# Editing a minibinder against a GRAM domain protein

The target was a GRAM domain protein, or possibly one domain of it. Its binding site was built mostly from strands and loops, with a hydrophobic patch bordered by polar and charged residues.

Target sequence: MPKLLESSKKDMDEKKLKQEDCHEDTLGQGVLTLTTKRIAFDKTRSRIMDFSKHMGETILDIPLSDITHTWREGLLMKKACISARTSDGEQTYKFGVFNVGGWVDDIQDAIDDLD

Starting minibinder, 74 residues: QNVPFTDEQRRRLFDILKAQGPGWEMVAEFVVRQLRRGATSRKFRVFYEENREDLSPEISRQILALLAEVEAQQ

Predicted starting complex, target first:
Amino acid sequence: MPKLLESSKKDMDEKKLKQEDCHEDTLGQGVLTLTTKRIAFDKTRSRIMDFSKHMGETILDIPLSDITHTWREGLLMKKACISARTSDGEQTYKFGVFNVGGWVDDIQDAIDDLD
Amino acid sequence: QNVPFTDEQRRRLFDILKAQGPGWEMVAEFVVRQLRRGATSRKFRVFYEENREDLSPEISRQILALLAEVEAQQ
């Protein structure tokens, strides 16, 4: 299990809402985590992870307040999608997970629950 | 009815999904990987329902028959 959410969780009020093994075309294989404050993608360690410590790290960490849309989309397989404001402009991520509708609903609910 | 697939059942599911058509081998690989990493029949059924409109009737029938077999094993 990747340790990113545990290691980056400084605020005792932040709660993990959903977590699942995930594939994303640009990020590769990893674990997708939704919390009450953010969505994060932790890269799954590769066969060469002892050779490269960077391969087991968080490579996406998006505050819920920066997510602009979430939706279901896919040509061959439906994916849970978000668009978000980043330092490089608005970016789109399409997460391959088994329960796409559940992920989209839970992301939207978490956004709606922000004060 | 939340039952893991056996290795043989995962191979059968791979073949069924691959037979859907071009591009579906990659989907089949994704599905089998999720099942090997602990996803069970309940989670796969959700995946099936979310994607059934893109599946031919014959492929759907084969998937549902396999799911019924898996779920009957408890």

All structures were computed, and each reported effect rested on a model's assessment of the interface, with nothing measured.

The binder's helices 2 and 3 covered target L76, M77 and F98, while binder R37 and D54 formed salt bridges with target D21 and K78, respectively. Each step made one edit to the baseline, the best design up to that point.

## Helix 1 and the residues facing target L76 and M77

Step 1 was R10→K in helix 1, where the arginine had no steady contact with the target. When the lysine was put into the binder, predicted affinity rose, and the edit was kept. K10 had no steady contact either, but binder E50 gained a backbone hydrogen bond to target R72, so any benefit was presumably indirect.

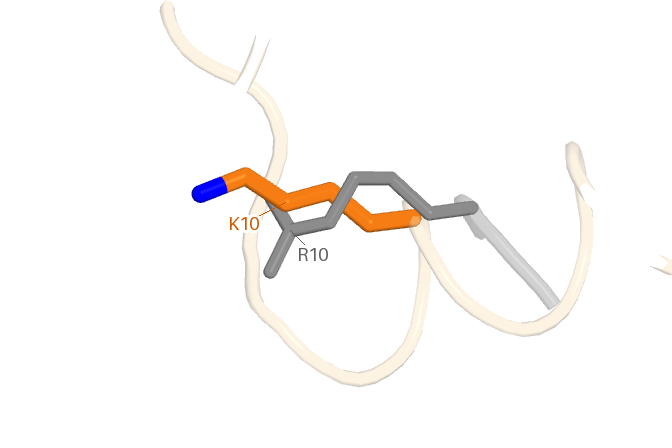
R10→K, with the old side chain gray and the new one orange; target residues, blue in close-ups, were too distant to draw. Only one of the repeated predictions is pictured each time, with dashes for its possible hydrogen bonds; the text goes by what most predictions agree on, which may be fewer bonds.

Step 2, G23→Y, changed a loop glycine that only grazed target L76. Introduced into the binder, it severely compromised predicted affinity. The variant could not be placed confidently on the target. Glycine allows tight approaches and unusual backbone angles, and this loop may have needed either.

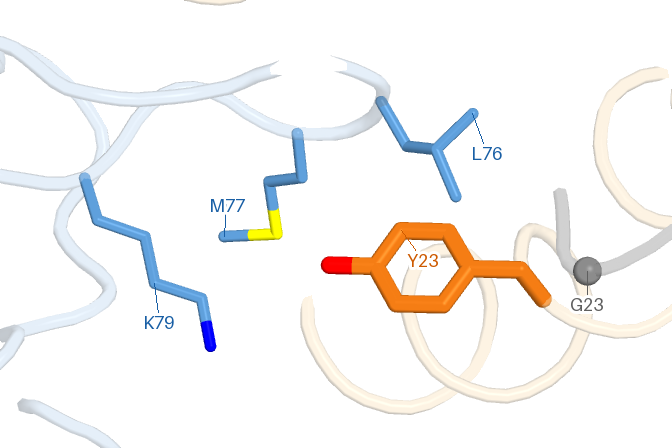
G23→Y with target L76, M77 and K79.

Step 3 tried G23→W at the same glycine beside target L76. Swapped into the baseline, it greatly impaired modelled binding. No reliable pose emerged, and tryptophan plausibly disturbed the loop as tyrosine had.

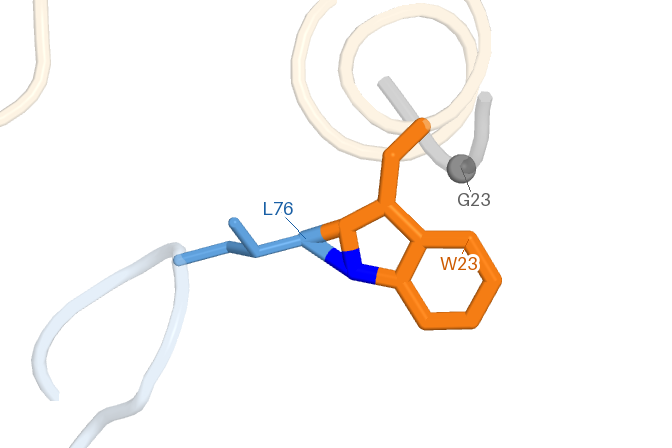
G23→W with target L76.

Step 4, V27→W, replaced a helix 2 valine resting against target M77. Once it was made, the predicted interaction was badly undermined. The binder's placement became uncertain, suggesting that the indole ring was too large for the space valine had filled.

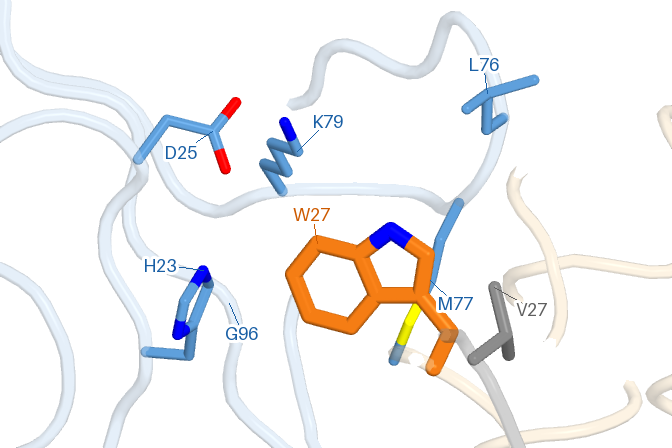
V27→W with target H23, D25, L76, M77, K79 and G96.

## Around target F98 and its neighbours

Step 5 was A39→I, at a loop alanine lying against target F98. With this edit, the binder's predicted affinity fell. I39 still touched F98, so the contacts did not explain the loss, though a branched side chain may have suited the loop less well.

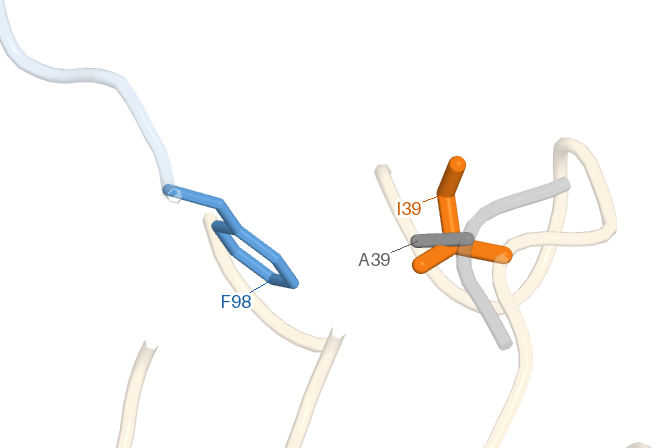
A39→I with target F98.

Step 6, K43→Q, changed a helix 3 lysine that just brushed target F98. The binder with this edit was predicted to outbind the baseline, and Q43 was carried forward with K10. Glutamine's contact with F98 was equally faint, leaving the gain unexplained. A neutral amide might have been easier to accommodate than a charge at this edge.

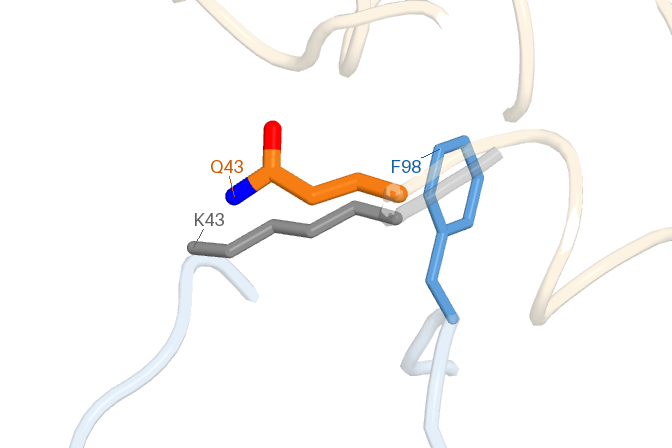
K43→Q with target F98.

Step 7, V27→Y, returned to the valine against target M77. When tyrosine went in, computed affinity fell steeply. The complex had no dependable arrangement, again consistent with a ring crowding a small space.

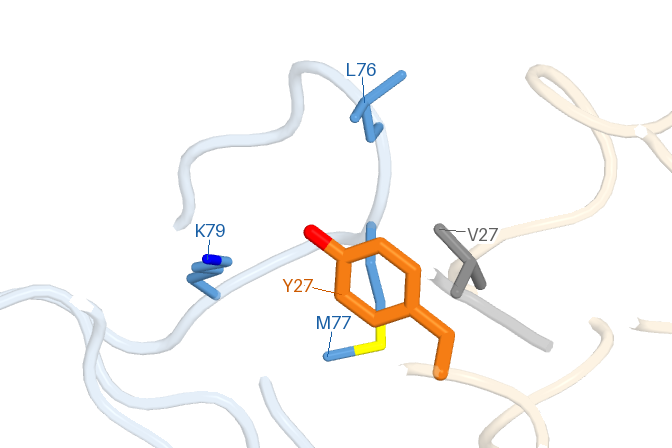
V27→Y with target L76, M77 and K79.

Step 8 was E50→G in helix 3. The glutamate had made a salt bridge and a backbone hydrogen bond with target R72, leaned on target V100 and hydrogen-bonded to the backbone of target G101. Introduced into the binder, the edit left predicted affinity roughly conserved, and it was not kept. G50 only skimmed target K78, while binder Q34 gained packing against target D21. That may have compensated, or the glutamate's polar contacts may have been worth little, since water competes for such partners.

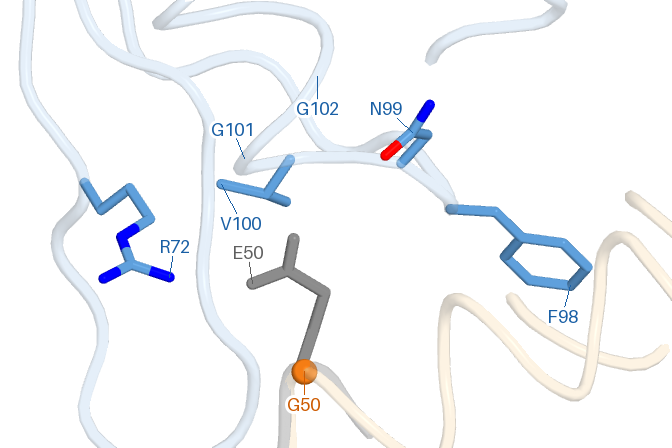
E50→G with target R72, F98, N99, V100, G101 and G102.

Step 9, F44→I, replaced a helix 3 ring that sat against target F98. Swapped into the baseline, it sharply impaired predicted binding. I44 still reached F98, but binder A39 lost its contact there, and binder Q34 lost its hydrogen bond to the backbone of target D21. The ring probably helped hold these neighbours in position.

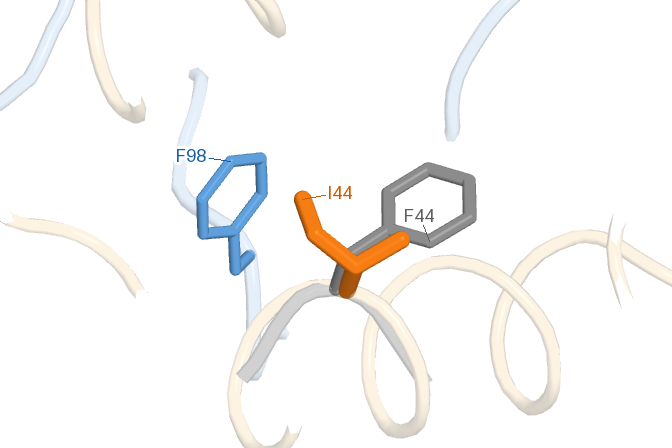
F44→I with target F98.

## Helix 2 and the outlying positions

Step 10 was F30→T in helix 2, where the phenylalanine nestled among target H23, M77, G96, V97 and F98. Once the edit was made, the modelled interaction was severely undermined. No convincing pose remained, probably because threonine was too small to cover that surface.

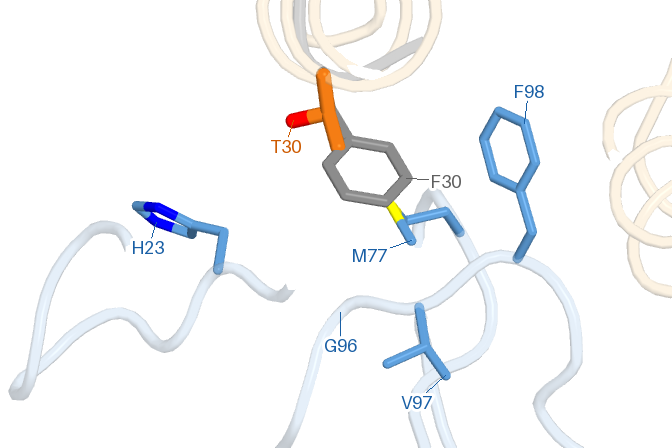
F30→T, overlaid on the baseline's pose, with target H23, M77, G96, V97 and F98.

Step 11 repeated V27→W at the valine touching target M77, now with Q43 in the baseline. Where tryptophan replaced valine, the binder's predicted affinity plunged. Its position was again unresolved, so Q43 apparently did nothing to make room for the ring.

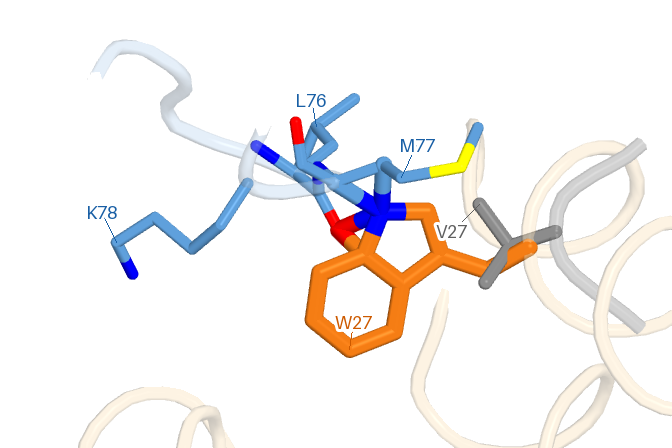
V27→W with target L76, M77 and K78.

Step 12, D15→E, lengthened a helix 1 side chain that had no lasting contact with the target. The edited binder roughly matched the baseline in predicted affinity and was not retained. E15 also stayed clear of the target, although binder Q34 gained packing against target D21. Keeping the same charge away from the interface presumably changed little.

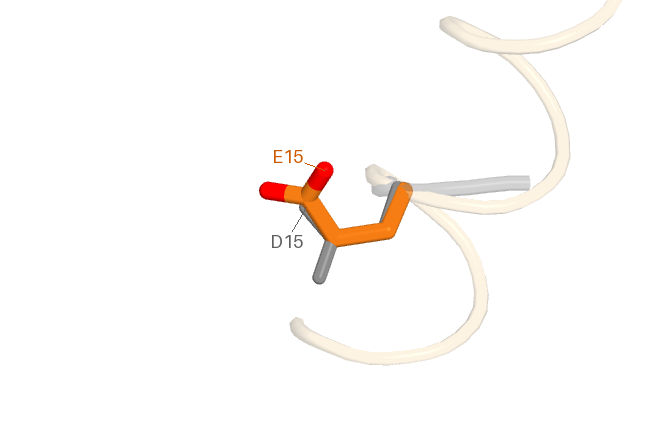
D15→E, with no target residue near enough to draw.

Step 13, G23→S, gave a small side chain to the loop glycine that grazed target L76. When serine was put in, expected affinity dropped sharply. S23 did settle against L76, so lost contact was not the explanation. With serine, tyrosine and tryptophan all costly, the likeliest inference was that the loop needed glycine's backbone freedom or its lack of a side chain.

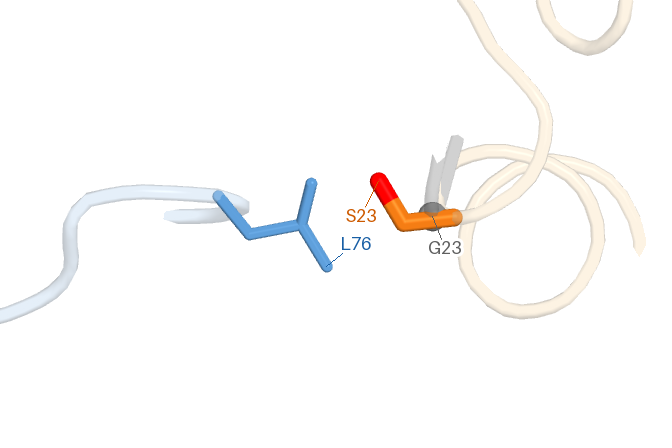
G23→S with target L76.

Step 14 was D54→I, at the helix 3 aspartate paired with target K78. Introduced into the binder, it compromised predicted affinity. I54 lay against target L76 and K78, but this nonpolar packing apparently did not make up for the salt bridge.

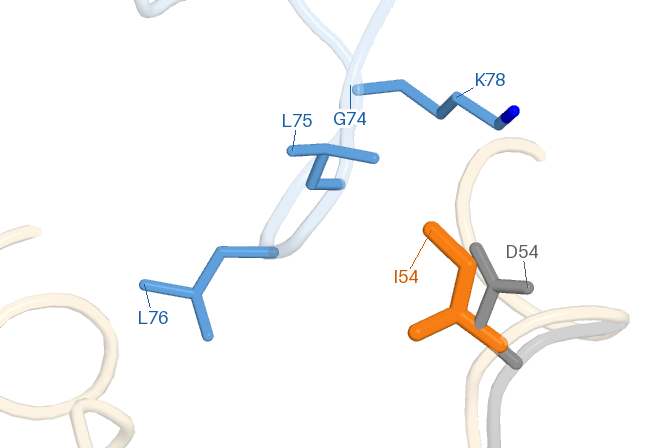
D54→I with target G74, L75, L76 and K78.

## The target-facing sides of helices 2 and 3

Step 15, F30→Q, revisited the ring among target H23, M77, G96, V97 and F98. Swapped into the baseline, it greatly impaired computed binding. The variant had no trustworthy pose, and a flexible polar amide was probably a poor substitute for a flat hydrophobic ring.

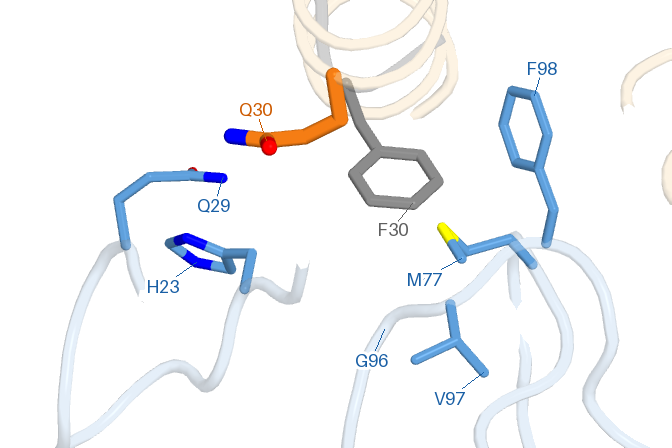
F30→Q, overlaid on the baseline's pose, with target H23, Q29, M77, G96, V97 and F98.

Step 16 tried F30→D, facing the same target residues. Once it was made, the predicted interaction was heavily undermined. Placement was again uncertain. Like threonine and glutamine, aspartate lacked the ring's broad nonpolar face, and burying its charge would probably have added a further cost.

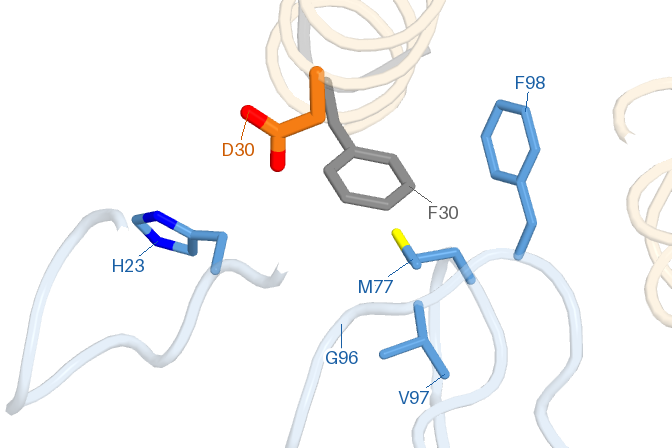
F30→D, overlaid on the baseline's pose, with target H23, M77, G96, V97 and F98.

Step 17, V27→M, exchanged the valine against target M77 for a flexible hydrophobic residue. With this edit, the binder's modelled affinity fell far below the baseline's. No clear binding mode emerged. Methionine, tyrosine and tryptophan all reach farther than valine, which suggested a limit on size here, whether or not the side chain was aromatic.

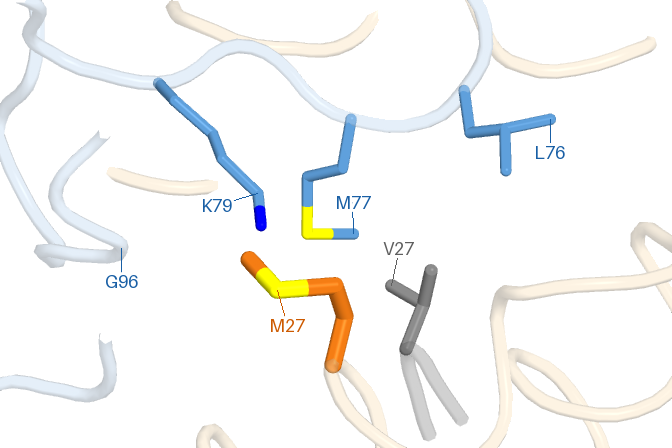
V27→M with target L76, M77, K79 and G96.

Step 18 was F47→M, at a helix 3 ring touching both target M77 and F98. The binder with this edit was predicted to underperform the baseline by a wide margin. It could not be positioned reliably, perhaps because methionine kept the hydrophobicity but lacked the rigid shape that had spanned both partners.

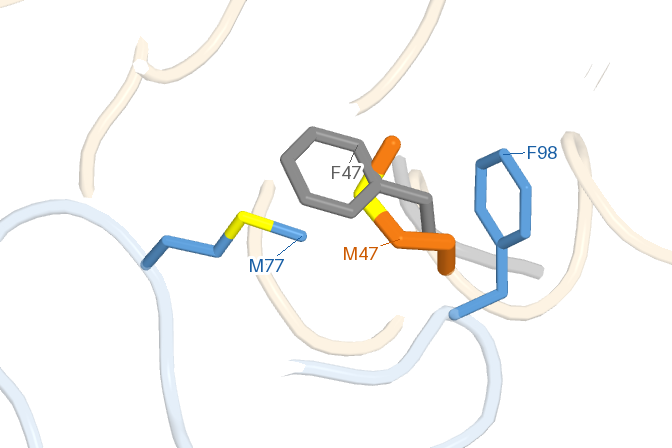
F47→M with target M77 and F98.

Step 19, R33→Y, replaced a helix 2 arginine that lay against target Q29 and hydrogen-bonded to it. When tyrosine was put into the binder, predicted affinity rose, and the edit was kept. Y33 retained the packing on Q29 without the hydrogen bond, and binder Q34 gained packing against target D21. That Q34 contact had also appeared in the neutral steps 8 and 12, so it was unlikely to explain the gain alone. The ring may have offered Q29 a firmer surface than the flexible arginine.

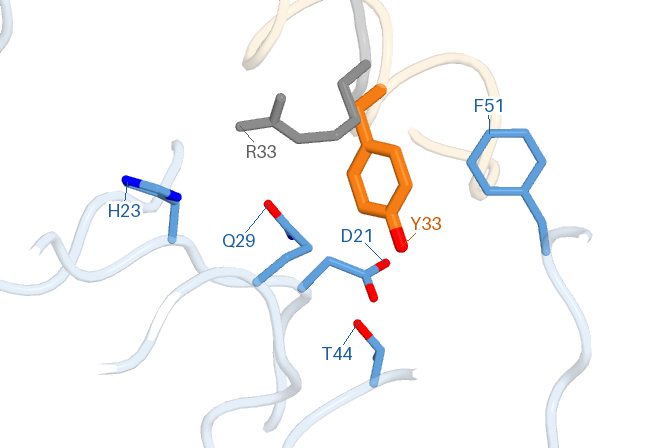
R33→Y with target D21, H23, Q29, T44 and F51.

## The whole interface

The best design carried R10→K, K43→Q and R33→Y. It was predicted to bind far better than the starting design, with a confidently modelled interface.

Final sequence: QNVPFTDEQKRRLFDILKAQGPGWEMVAEFVVYQLRRGATSRQFRVFYEENREDLSPEISRQILALLAEVEAQQ

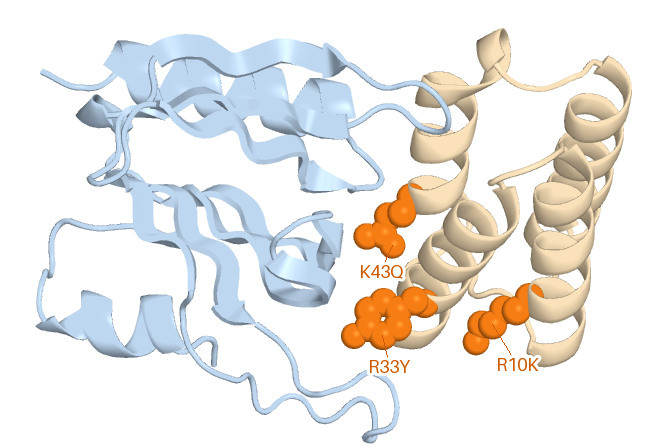
The final complex, with the target pale blue, the binder pale orange and the side chains from R10→K, K43→Q and R33→Y as orange spheres.

The predictions favored a closely fitted hydrophobic core over target M77 and F98, with phenylalanines at binder positions 30, 44 and 47 and a compact valine at 27. In the binder's loops, they preferred glycine at 23 and alanine at 39. The edits to avoid were polar replacements for F30, aliphatic replacements for F44 or F47, and larger residues at 23, 27 or 39.

Around that core, the predictions favored binder D54 opposite target K78 and binder Y33 against target Q29, while the side chain of binder E50 appeared dispensable. Binder W24, V31, Q34, R37, V46 and N51 also contacted the target but were never varied. Overall, the predictions favored leaving the core intact and adjusting the binder's rim and more distant positions, as with Y33, Q43 and K10.